# A two-helix minibinder against an Alteribacter DUF4166 protein

The binder covers a surface made of short helices rich in aromatic side chains, neighbouring strands and a proline-containing loop. This surface belongs to a DUF4166 domain-containing protein from Alteribacter, and the binder is a 79-residue minibinder that lays two helices across it. All structures and binding effects here are computed, not measured.

Target sequence: MTGIYKRALGDDFYRLHPELGKKFGVQQRGLYRAVGKGHLEISGGKRWQWPFWKLGAKDHLFFPERGERVPFSIVTEAGCDKEGVDRVTWKRRFYFDGVTRAFDAVMYFDPPSGMIIDDLGKSGRVTSSLRLEAEEDGSLTIRSGRTWLNVGRWKLPVPAIFSPQVVVKERYDDEHQAFYVNVKVGSRLFGNLITYEGFAYTAYEGDY

Starting binder: MDEEKYEKFNEFSSGSVDKFKKAFKKDQKEMEKLMKKLEKKDDLTEDEEEELDEKALVFLDKMFKELRDLYKEFLKKNQ

Predicted complex (target, then binder):
């Protein structure tokens, strides 16, 4: 079984730092689950945007809270749907004082585009495509591309001017023996919306 | 929607950035005013939370309508 991220990156997958190759290879033989834990610096956005983040949080689509050294967990689980289509589930939890927030996604590979499709949140209202790039230094960059709103059976395309623009940069830090992740979300209409970054200390579950 | 059609739609819409910024400027200012009024509070009342939810939903509904209208124009022009 070839993992969805290997399918998206092709041979460039082998340019990744070995630990990134292991983490993003969870659908390859022997791995099915990765659990990361750590602390994040969470910043960005303007106060007038708060009500929109508050609404999104109800659907596990980011959140209004910001902070330093915010405890978090991220669970990545490889599997397939009832039709046998390979899926990777990402369940993120952010532990603020008084509230736990979620950011959830389900990912799969789209052969026609060669990109990853990212079904965001718990209700299936927002879908985005992702372009993956393995950098020469062994790090991974993920950029959002196309965005759709799902209303019943309808898929309404969202042009770039309305779309959140997401850039994820992830590397493995040999000194810390941990992944370092940087996520920036912005919009052409409204500027920076949220940024978070920090170390994730990761353990794997599977046949390895 | 296939990738070619999406790219054409995105190109069709790309010249409208300033138009959309202008269209939402008042709505953004109203939200800024509301949030400034509420920023002095530690906890919001149930009514205040409902007002924020309603204002945000009205804003999103306007964005959806603008997007829908833009897409309808694209479909009409692109046979």
């Amino acid at each position: 079984m070839t993992g969805i991220y290997k399918r998206a990156l092709g041979d460039d997958f082998y340019r990744l730092h070995p630990e990134l190759g292991k983490k993003f290879g969870v659908q390859q033989r022997g791995l099915y689950r990765a659990v990361g834990k750590g602390h994040l610096e969470i910043s960005g956005g303007k106060r007038w945007q708060w009500p929109f983040w508050k609404l999104g949080a109800k659907d596990h689509l980011f959140f209004p809270e910001r902070g330093e050294r915010v405890p978090f967990s991220i669970v990545t689980e490889a599997g397939c749907d009832k039709e046998g289509v390979d899926r990777v589930t990402w369940k993120r939890r952010f532990y603020f004082d008084g509230v736990t927030r979620a950011f959830d996604a389900v990912m799969y590979f789209d052969p026609p585009s060669g990109m990853i499709i990212d079904d965001l949140g718990k209700s299936g209202r927002v879908t985005s495509s992702l372009r993956l790039e393995a950098e020469e230094d062994g790090s991974l960059t993920i950029r959002s591309g196309r965005t759709w709103l799902n209303v019943g059976r309808w898929k309404l395309p969202v042009p770039a001017i309305f779309s959140p623009q997401v850039v994820v940069k992830e590397r493995y830090d040999d000194e810390h023996q941990a992944f370092y992740v940087n996520v920036k979300v912005g919009s052409r209409l409204f500027g920076n919306l949220i940024t978070y970054e920090g170390f994730a200390y990761t353990a794997y579950e599977g046949d390895y | 929607m296939d990738e070619e059609k999406y790219e054409k739609f995105n190109e069709f819409s790309s010249g409208s950035v300033d138009k959309f910024k202008k269209a939402f400027k008042k709505d953004q200012k109203e939200m800024e005013k509301l949030m400034k009024k509420l920023e002095k509070k530690d906890d919001l009342t149930e009514d205040e939370e409902e007002e924020l939810d309603e204002k945000a939903l009205v804003f999103l509904d306007k964005m959806f309508k603008e997007l829908r209208d833009l897409y309808k124009e694209f479909l009409k022009k692109n046979q």

Each variant is built on the best design so far, called the reference, and compared with it. Target residues are marked as such, and all others belong to the binder.

## The aromatic patch and helix 2

Problem: Would one expect the variant with Asp2 to Ala, Glu49 to Phe and Leu52 to Phe to bind less well than the reference?

Solution: Yes, much weaker binding is predicted. Leu52 rests against target Trp50 and Pro51, but its replacement keeps only the proline. Phe49 hardly reaches target Lys54, and Asp53 loses its salt bridges to target Lys54 and Lys58. Ala2 gives up only a marginal contact. The rings may fit this patch poorly, though no edit is tested alone.

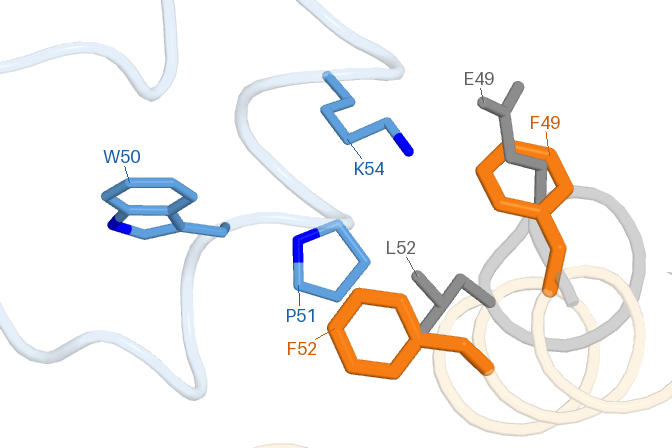
Leu52 to Phe and Glu49 to Phe beside target Trp50, Pro51 and Lys54, with old side chains gray, new ones orange and target residues blue. Dashes in these pictures mark polar contacts in a single prediction; the text follows the consensus of the predictions, so the two can differ.

Problem: What is the predicted binding outcome of Leu70 to Gln?

Solution: A reduction. Neither side chain touches the target steadily, so the contacts do not explain it. Leucine may help hold the binder's own helices together.

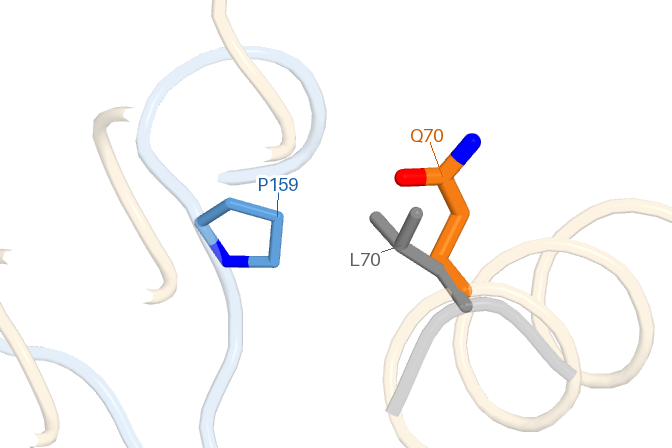
Leu70 to Gln, with target Pro159.

Problem: Relative to the reference, is the Leu52 to Tyr variant a tighter or a looser binder?

Solution: Far looser, by prediction. Like phenylalanine, tyrosine keeps target Pro51 and loses target Trp50, while the bridge from Asp53 to target Lys58 again disappears. This edit stands alone, strengthening the inference that position 52 suits an aliphatic side chain better than a ring.

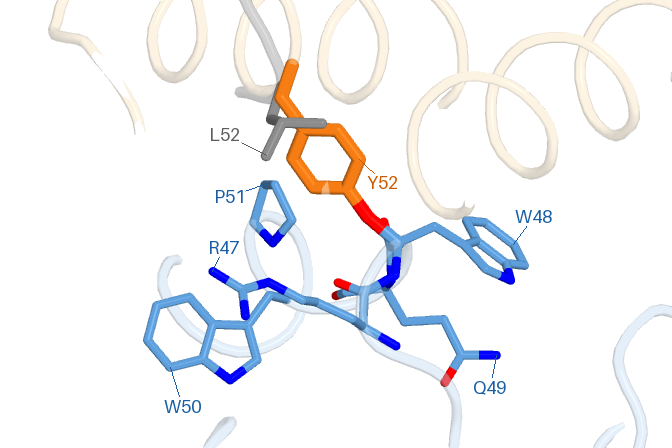
Leu52 to Tyr near target Trp50 and Pro51, with the old binder laid onto the new pose.

## Along helix 1

Problem: Does combining Glu3 to Gln, Ser13 to Val, Gln28 to His and Met35 to Asp improve predicted binding?

Solution: No, it is a large regression, and the variant cannot be placed reliably on the target. In the reference, Glu3 grazes target Arg146, Ser13 meets target Pro159, Gln28 meets target Trp48, and Met35 spans target Arg47, Trp50 and Pro51. A short, charged aspartate seems a poor substitute for that methionine, but any of the edits could contribute.

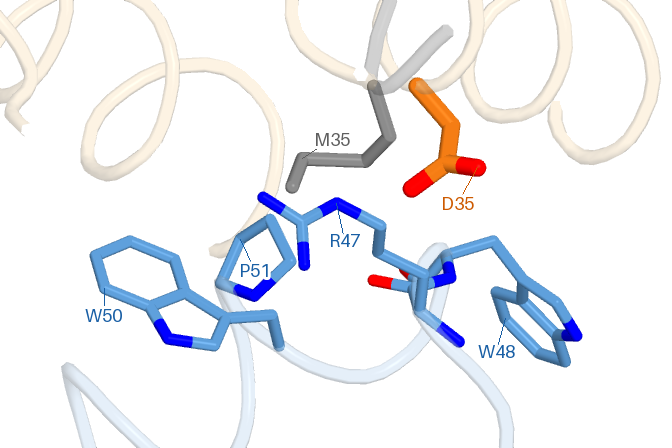
Met35 to Asp by target Arg47, Trp48, Trp50 and Pro51, with the variant laid onto the earlier design's pose.

Problem: Is the Glu3 to Asp variant a poorer binder than the reference?

Solution: No, it is predicted to be about equivalent. Glu3 only brushes target Arg146, whereas Asp3 lies against it and forms a salt bridge. Water competes for exposed charges, which may be why the pair adds so little. The edit is not kept.

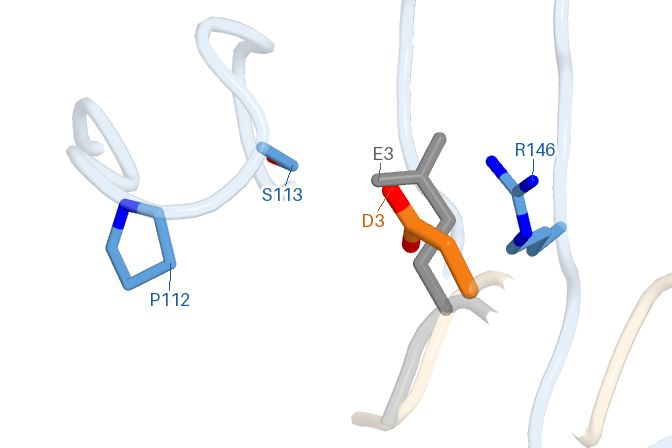
Asp in place of Glu3, near target Ser113 and Arg146.

Problem: Should Met1 to Trp, Glu39 to Trp and Phe64 to Val together be expected to weaken binding?

Solution: No, comparable binding is anticipated. Trp1 adds target Trp148 to the existing contact with target Pro157, and Trp39 adds target Trp50 to that with target Arg47. Val64 largely withdraws from the surface at target Val151 and Leu156 that phenylalanine covers. Gains and losses may cancel, and the reference stays.

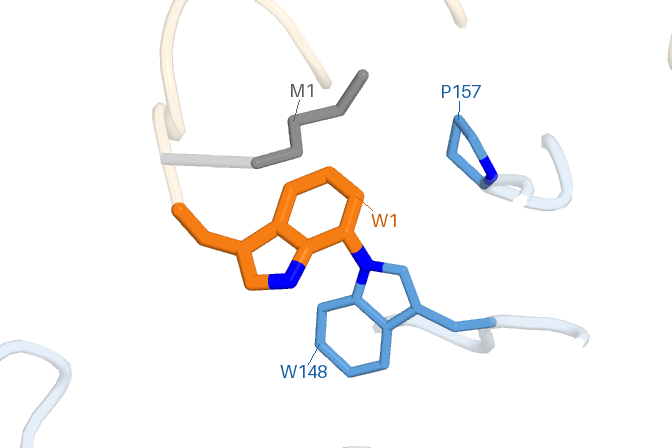
Met1 to Trp beside target Trp148 and Pro157.

## The strands and the proline loop

Problem: What does Tyr6 to Gly do to predicted binding?

Solution: It causes a large reduction. Tyr6 lies against target Arg146 and Pro157 and hydrogen-bonds to the backbone of target Thr147 and Val158. Glycine retains only a faint touch on the arginine and can also loosen a helix. New salt bridges from Glu3 and Glu7 to target Arg146 do not make up the loss.

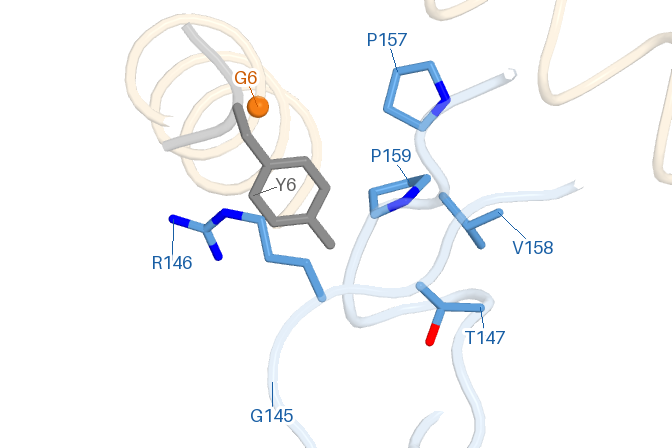
Tyr6 to Gly among target Arg146, Thr147, Pro157 and Val158.

Problem: With Tyr6 to Met, Lys21 to Val and Leu67 to Val, is binding predicted to be tighter or looser?

Solution: Much looser. Met6 contacts target Arg146, Trp148 and Pro157 but makes neither of tyrosine's hydrogen bonds, and Asn10 loses its own bond to the backbone of target Ala160. Val21 scarcely reaches target Leu189, where lysine rested. Val67 broadens its contact from target Pro159 to include target Leu156 and Phe162. The missing tyrosine is a likely cause, though not isolated here.

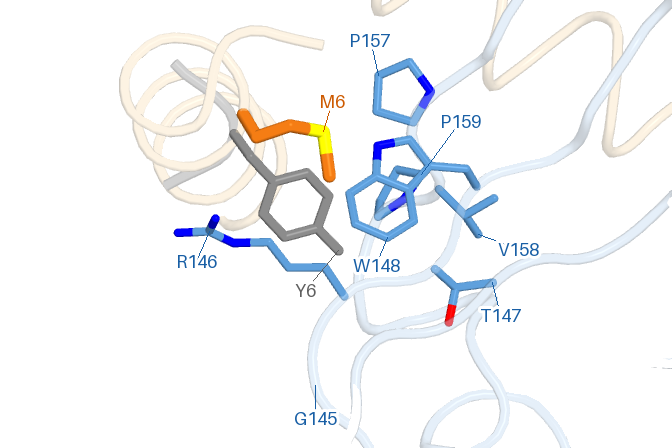
Tyr6 to Met near target Arg146, Thr147, Trp148 and Pro157.

Problem: Does Leu67 to Ile represent an improvement in binding?

Solution: Yes, an improvement is predicted. Leucine touches only target Pro159, while isoleucine also reaches target Leu156, Val158 and Phe162. Met63 picks up target Phe190 as well. The two side chains are the same size, so branching nearer the backbone probably suits this nonpolar hollow, in line with valine's broader contacts. This variant becomes the reference.

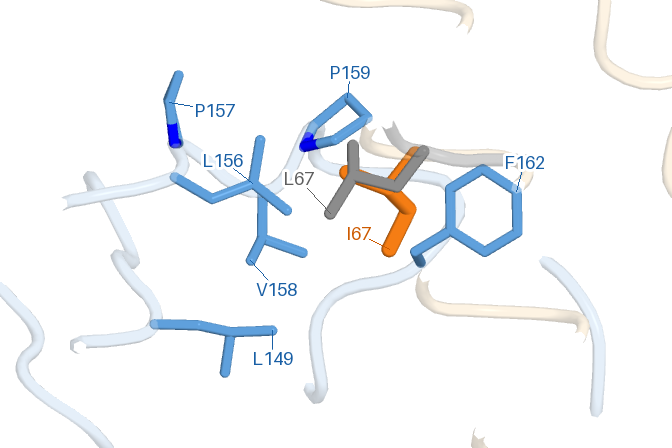
Leu67 to Ile against target Leu156, Val158, Pro159 and Phe162.

## The middle and margins of the interface

Problem: Is the variant with Glu7 to Asp, Phe24 to Ala, Leu52 to Ile and Asp53 to Val a poorer binder than the reference?

Solution: No, it is predicted to be a better one. Val53 trades aspartate's salt bridges to target Lys54 and Lys58 for packing across target Trp50, Pro51, Lys54 and Leu55. Ile52 touches both target Trp50 and Pro51, where leucine in this reference meets only the proline. Asp7 gains a salt bridge to target Arg146, and Ala24 meets target Leu189 in place of a marginal contact with target Phe162.

Nonpolar coverage of the aromatic patch is a plausible benefit, but the credit belongs to the set. All four edits enter the reference.

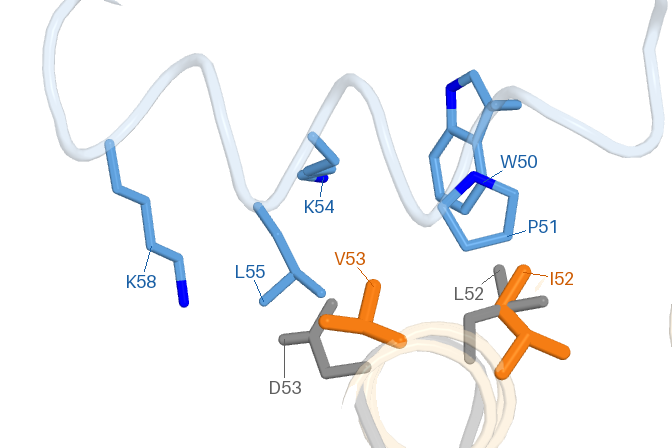
Asp53 to Val and Leu52 to Ile against target Trp50, Pro51, Lys54 and Leu55.

Problem: Would one anticipate weaker binding from Ser14 to Ala?

Solution: No, comparable binding is expected. Neither residue makes steady contact with the target, and alanine's greater liking for helices brings no clear benefit. Ser14 stays.

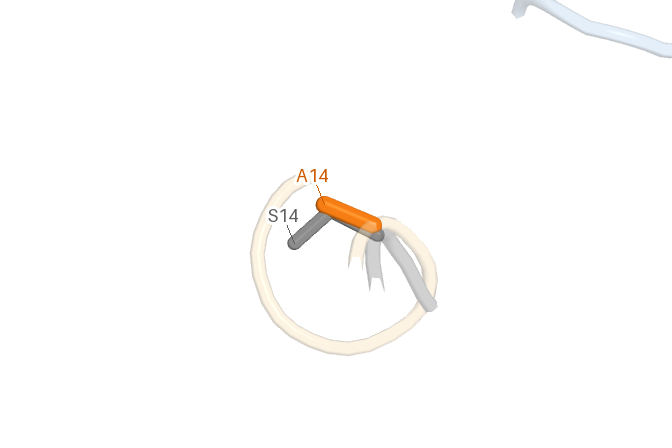
Ser14 to Ala, with no target residue close enough to be drawn.

Problem: What is the predicted outcome of Asn10 to Thr, Lys55 to Leu and Phe64 to Gln?

Solution: An improvement. Gln64 keeps phenylalanine's contact with target Val151, gives up target Leu149 and Leu156, and adds a hydrogen bond to target Arg125. Its neutral amide may suit this border between nonpolar and charged surface. Thr10 loses the bond to the backbone of target Ala160, and binder position 55 has no steady target contact before or after. The contributions cannot be separated, and all three edits carry forward.

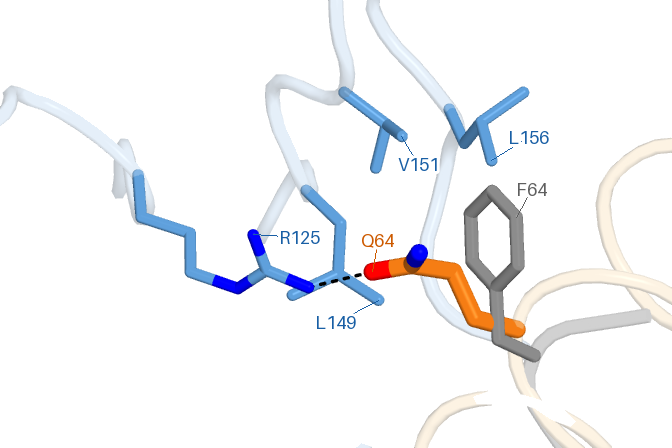
Phe64 to Gln near target Arg125, Leu149, Val151 and Leu156.

## The target Arg146 region and its neighbours

Problem: Relative to the reference, does the variant with Glu3 to Arg, Tyr6 to Val, Val17 to Thr and Leu57 to Thr bind more tightly or more loosely?

Solution: Far more loosely, as modelled. Glu3 forms a salt bridge with target Arg146 in this reference, while Arg3 brings a like charge and makes no steady contact. Val6 retains only that target arginine and loses both backbone hydrogen bonds. Thr57 slips away from target Leu55, and position 17 remains marginal. The result fits a need for Tyr6 without singling it out.

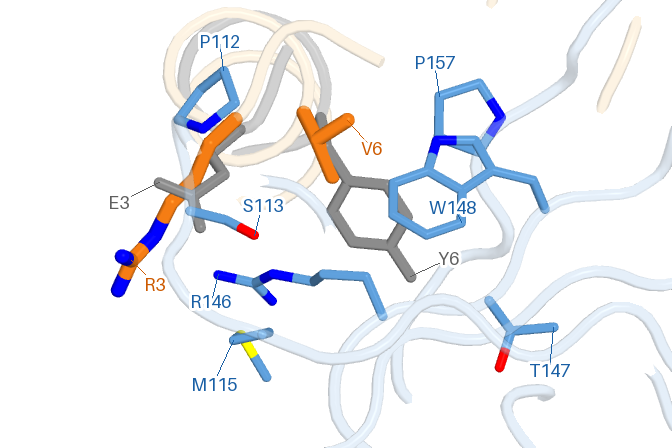
Tyr6 to Val and Glu3 to Arg near target Ser113, Arg146, Thr147 and Pro157.

Problem: Do Glu3 to Tyr, Tyr6 to Trp, Gln28 to Ile and Val53 to Phe add up to better predicted binding?

Solution: No, they make a large regression. Trp6 still packs broadly and bonds to the backbone of target Thr147, but loses the bond to target Val158. Tyr3 lies against target Arg146 without a salt bridge, Ile28 leaves target Trp48, and Phe53 loses target Trp50 and Lys54. Larger rings seem unable to replace the specific fit of the original side chains, though the blame cannot be divided.

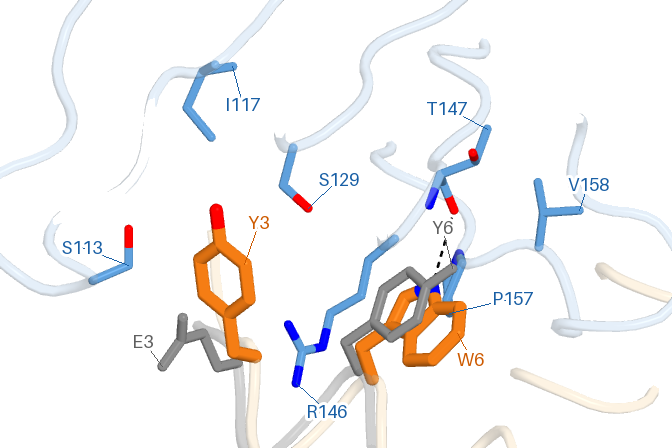
Tyr6 to Trp and Glu3 to Tyr around target Ser113, Arg146, Thr147 and Val158.

## The central face and its flanks

Problem: Is the variant with Glu49 to Arg, Leu60 to Val, Gln64 to Asp and Arg68 to Lys a poorer binder than the reference?

Solution: Yes, far poorer by prediction, with no trustworthy bound arrangement. In the reference, Glu49 pairs with target Lys54, Leu60 touches target Phe52, Gln64 bonds to target Arg125, and Arg68 lies on target Trp154 and Leu156. Reversing the charge at 49 or shortening the other side chains could disturb these contacts, but the cause is unresolved.

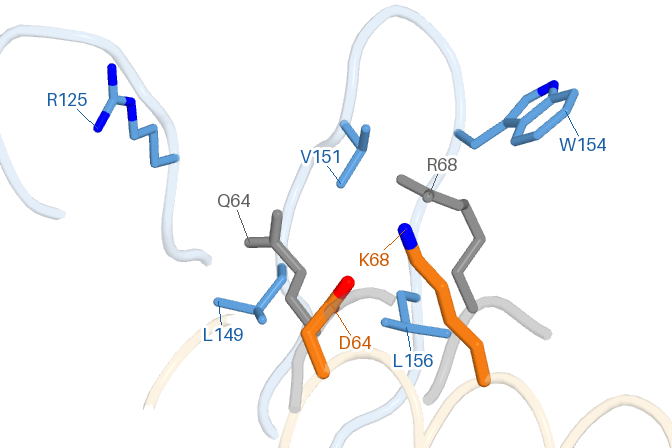
Arg68 to Lys and Gln64 to Asp near target Arg125, Val151, Trp154 and Leu156.

Problem: Would one expect the Phe20 to Gln variant to bind less well?

Solution: No, similar binding is predicted. Phenylalanine contacts target Pro159 and Phe162, while glutamine contacts target Ile161 and Phe162. Phe9 picks up target Pro159, which may compensate. A ring appears optional here, but the reference keeps Phe20.

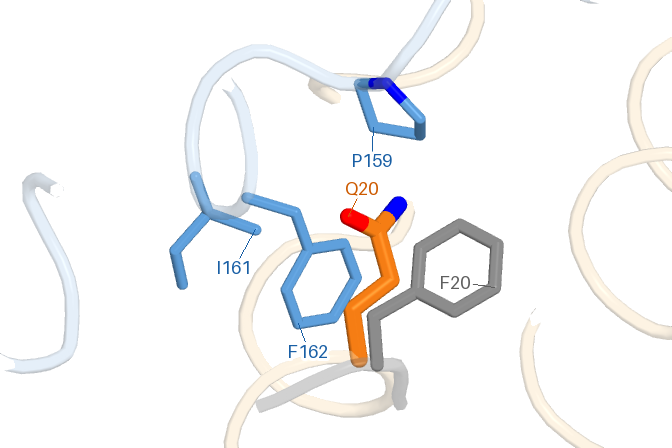
Phe20 to Gln beside target Pro159, Ile161 and Phe162.

Problem: What is the predicted binding outcome of Val17 to Tyr, Leu44 to Trp and Ala56 to Gly?

Solution: A large reduction. Tyr17 firms up a contact with target Ile161, and Trp44 newly reaches target Trp50. However, Gly56 barely meets target Pro51 and Phe52, where alanine's methyl group sits, and Met35 and Val53 lose part of their hold on that patch. Glycine may leave a gap and weaken the helix, or the added rings may displace their neighbours.

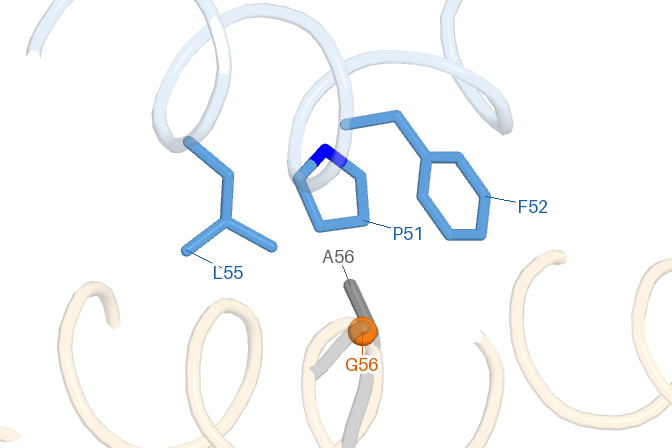
Ala56 to Gly facing target Pro51, Phe52 and Leu55.

## What this target wants from a binder

The best design carries Glu7 to Asp, Asn10 to Thr, Phe24 to Ala, Leu52 to Ile, Asp53 to Val, Lys55 to Leu, Phe64 to Gln and Leu67 to Ile. It is predicted to bind far better than the starting design, with a confidently modelled interface.

Final binder: MDEEKYDKFTEFSSGSVDKFKKAAKKDQKEMEKLMKKLEKKDDLTEDEEEEIVELALVFLDKMQKEIRDLYKEFLKKNQ

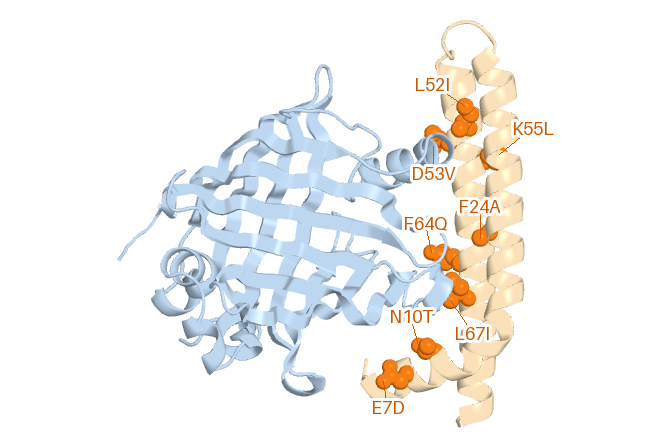
The whole final complex, with the target pale blue, the binder pale orange and side chains that differ from the start as orange spheres.

The predictions favor tyrosine at binder position 6, packed against target Arg146 and Pro157 and hydrogen-bonded to the target backbone. Every variant replacing it fares far worse. They also favor isoleucine at 67, facing the nonpolar surface around target Pro159. Both positions have support from single edits.

On the target's aromatic patch, from Trp48 to Leu55, the predictions favor aliphatic binder side chains: Met35, Ile52, Val53 and Ala56, with Met31 and Leu60 alongside. At the margins, the best design places acids at 3, 7, 39 and 49 opposite positive target residues, and Gln64 beside target Arg125. Most of these choices are tested only in combination, and an extra salt bridge alone need not help.

The predictions argue against rings at binder position 52 and glutamine at 70, even though the latter makes no steady target contact. More tentatively, they argue against a ring at 53, glycine at 56, aspartate at 35, and positive charges at 3 and 49.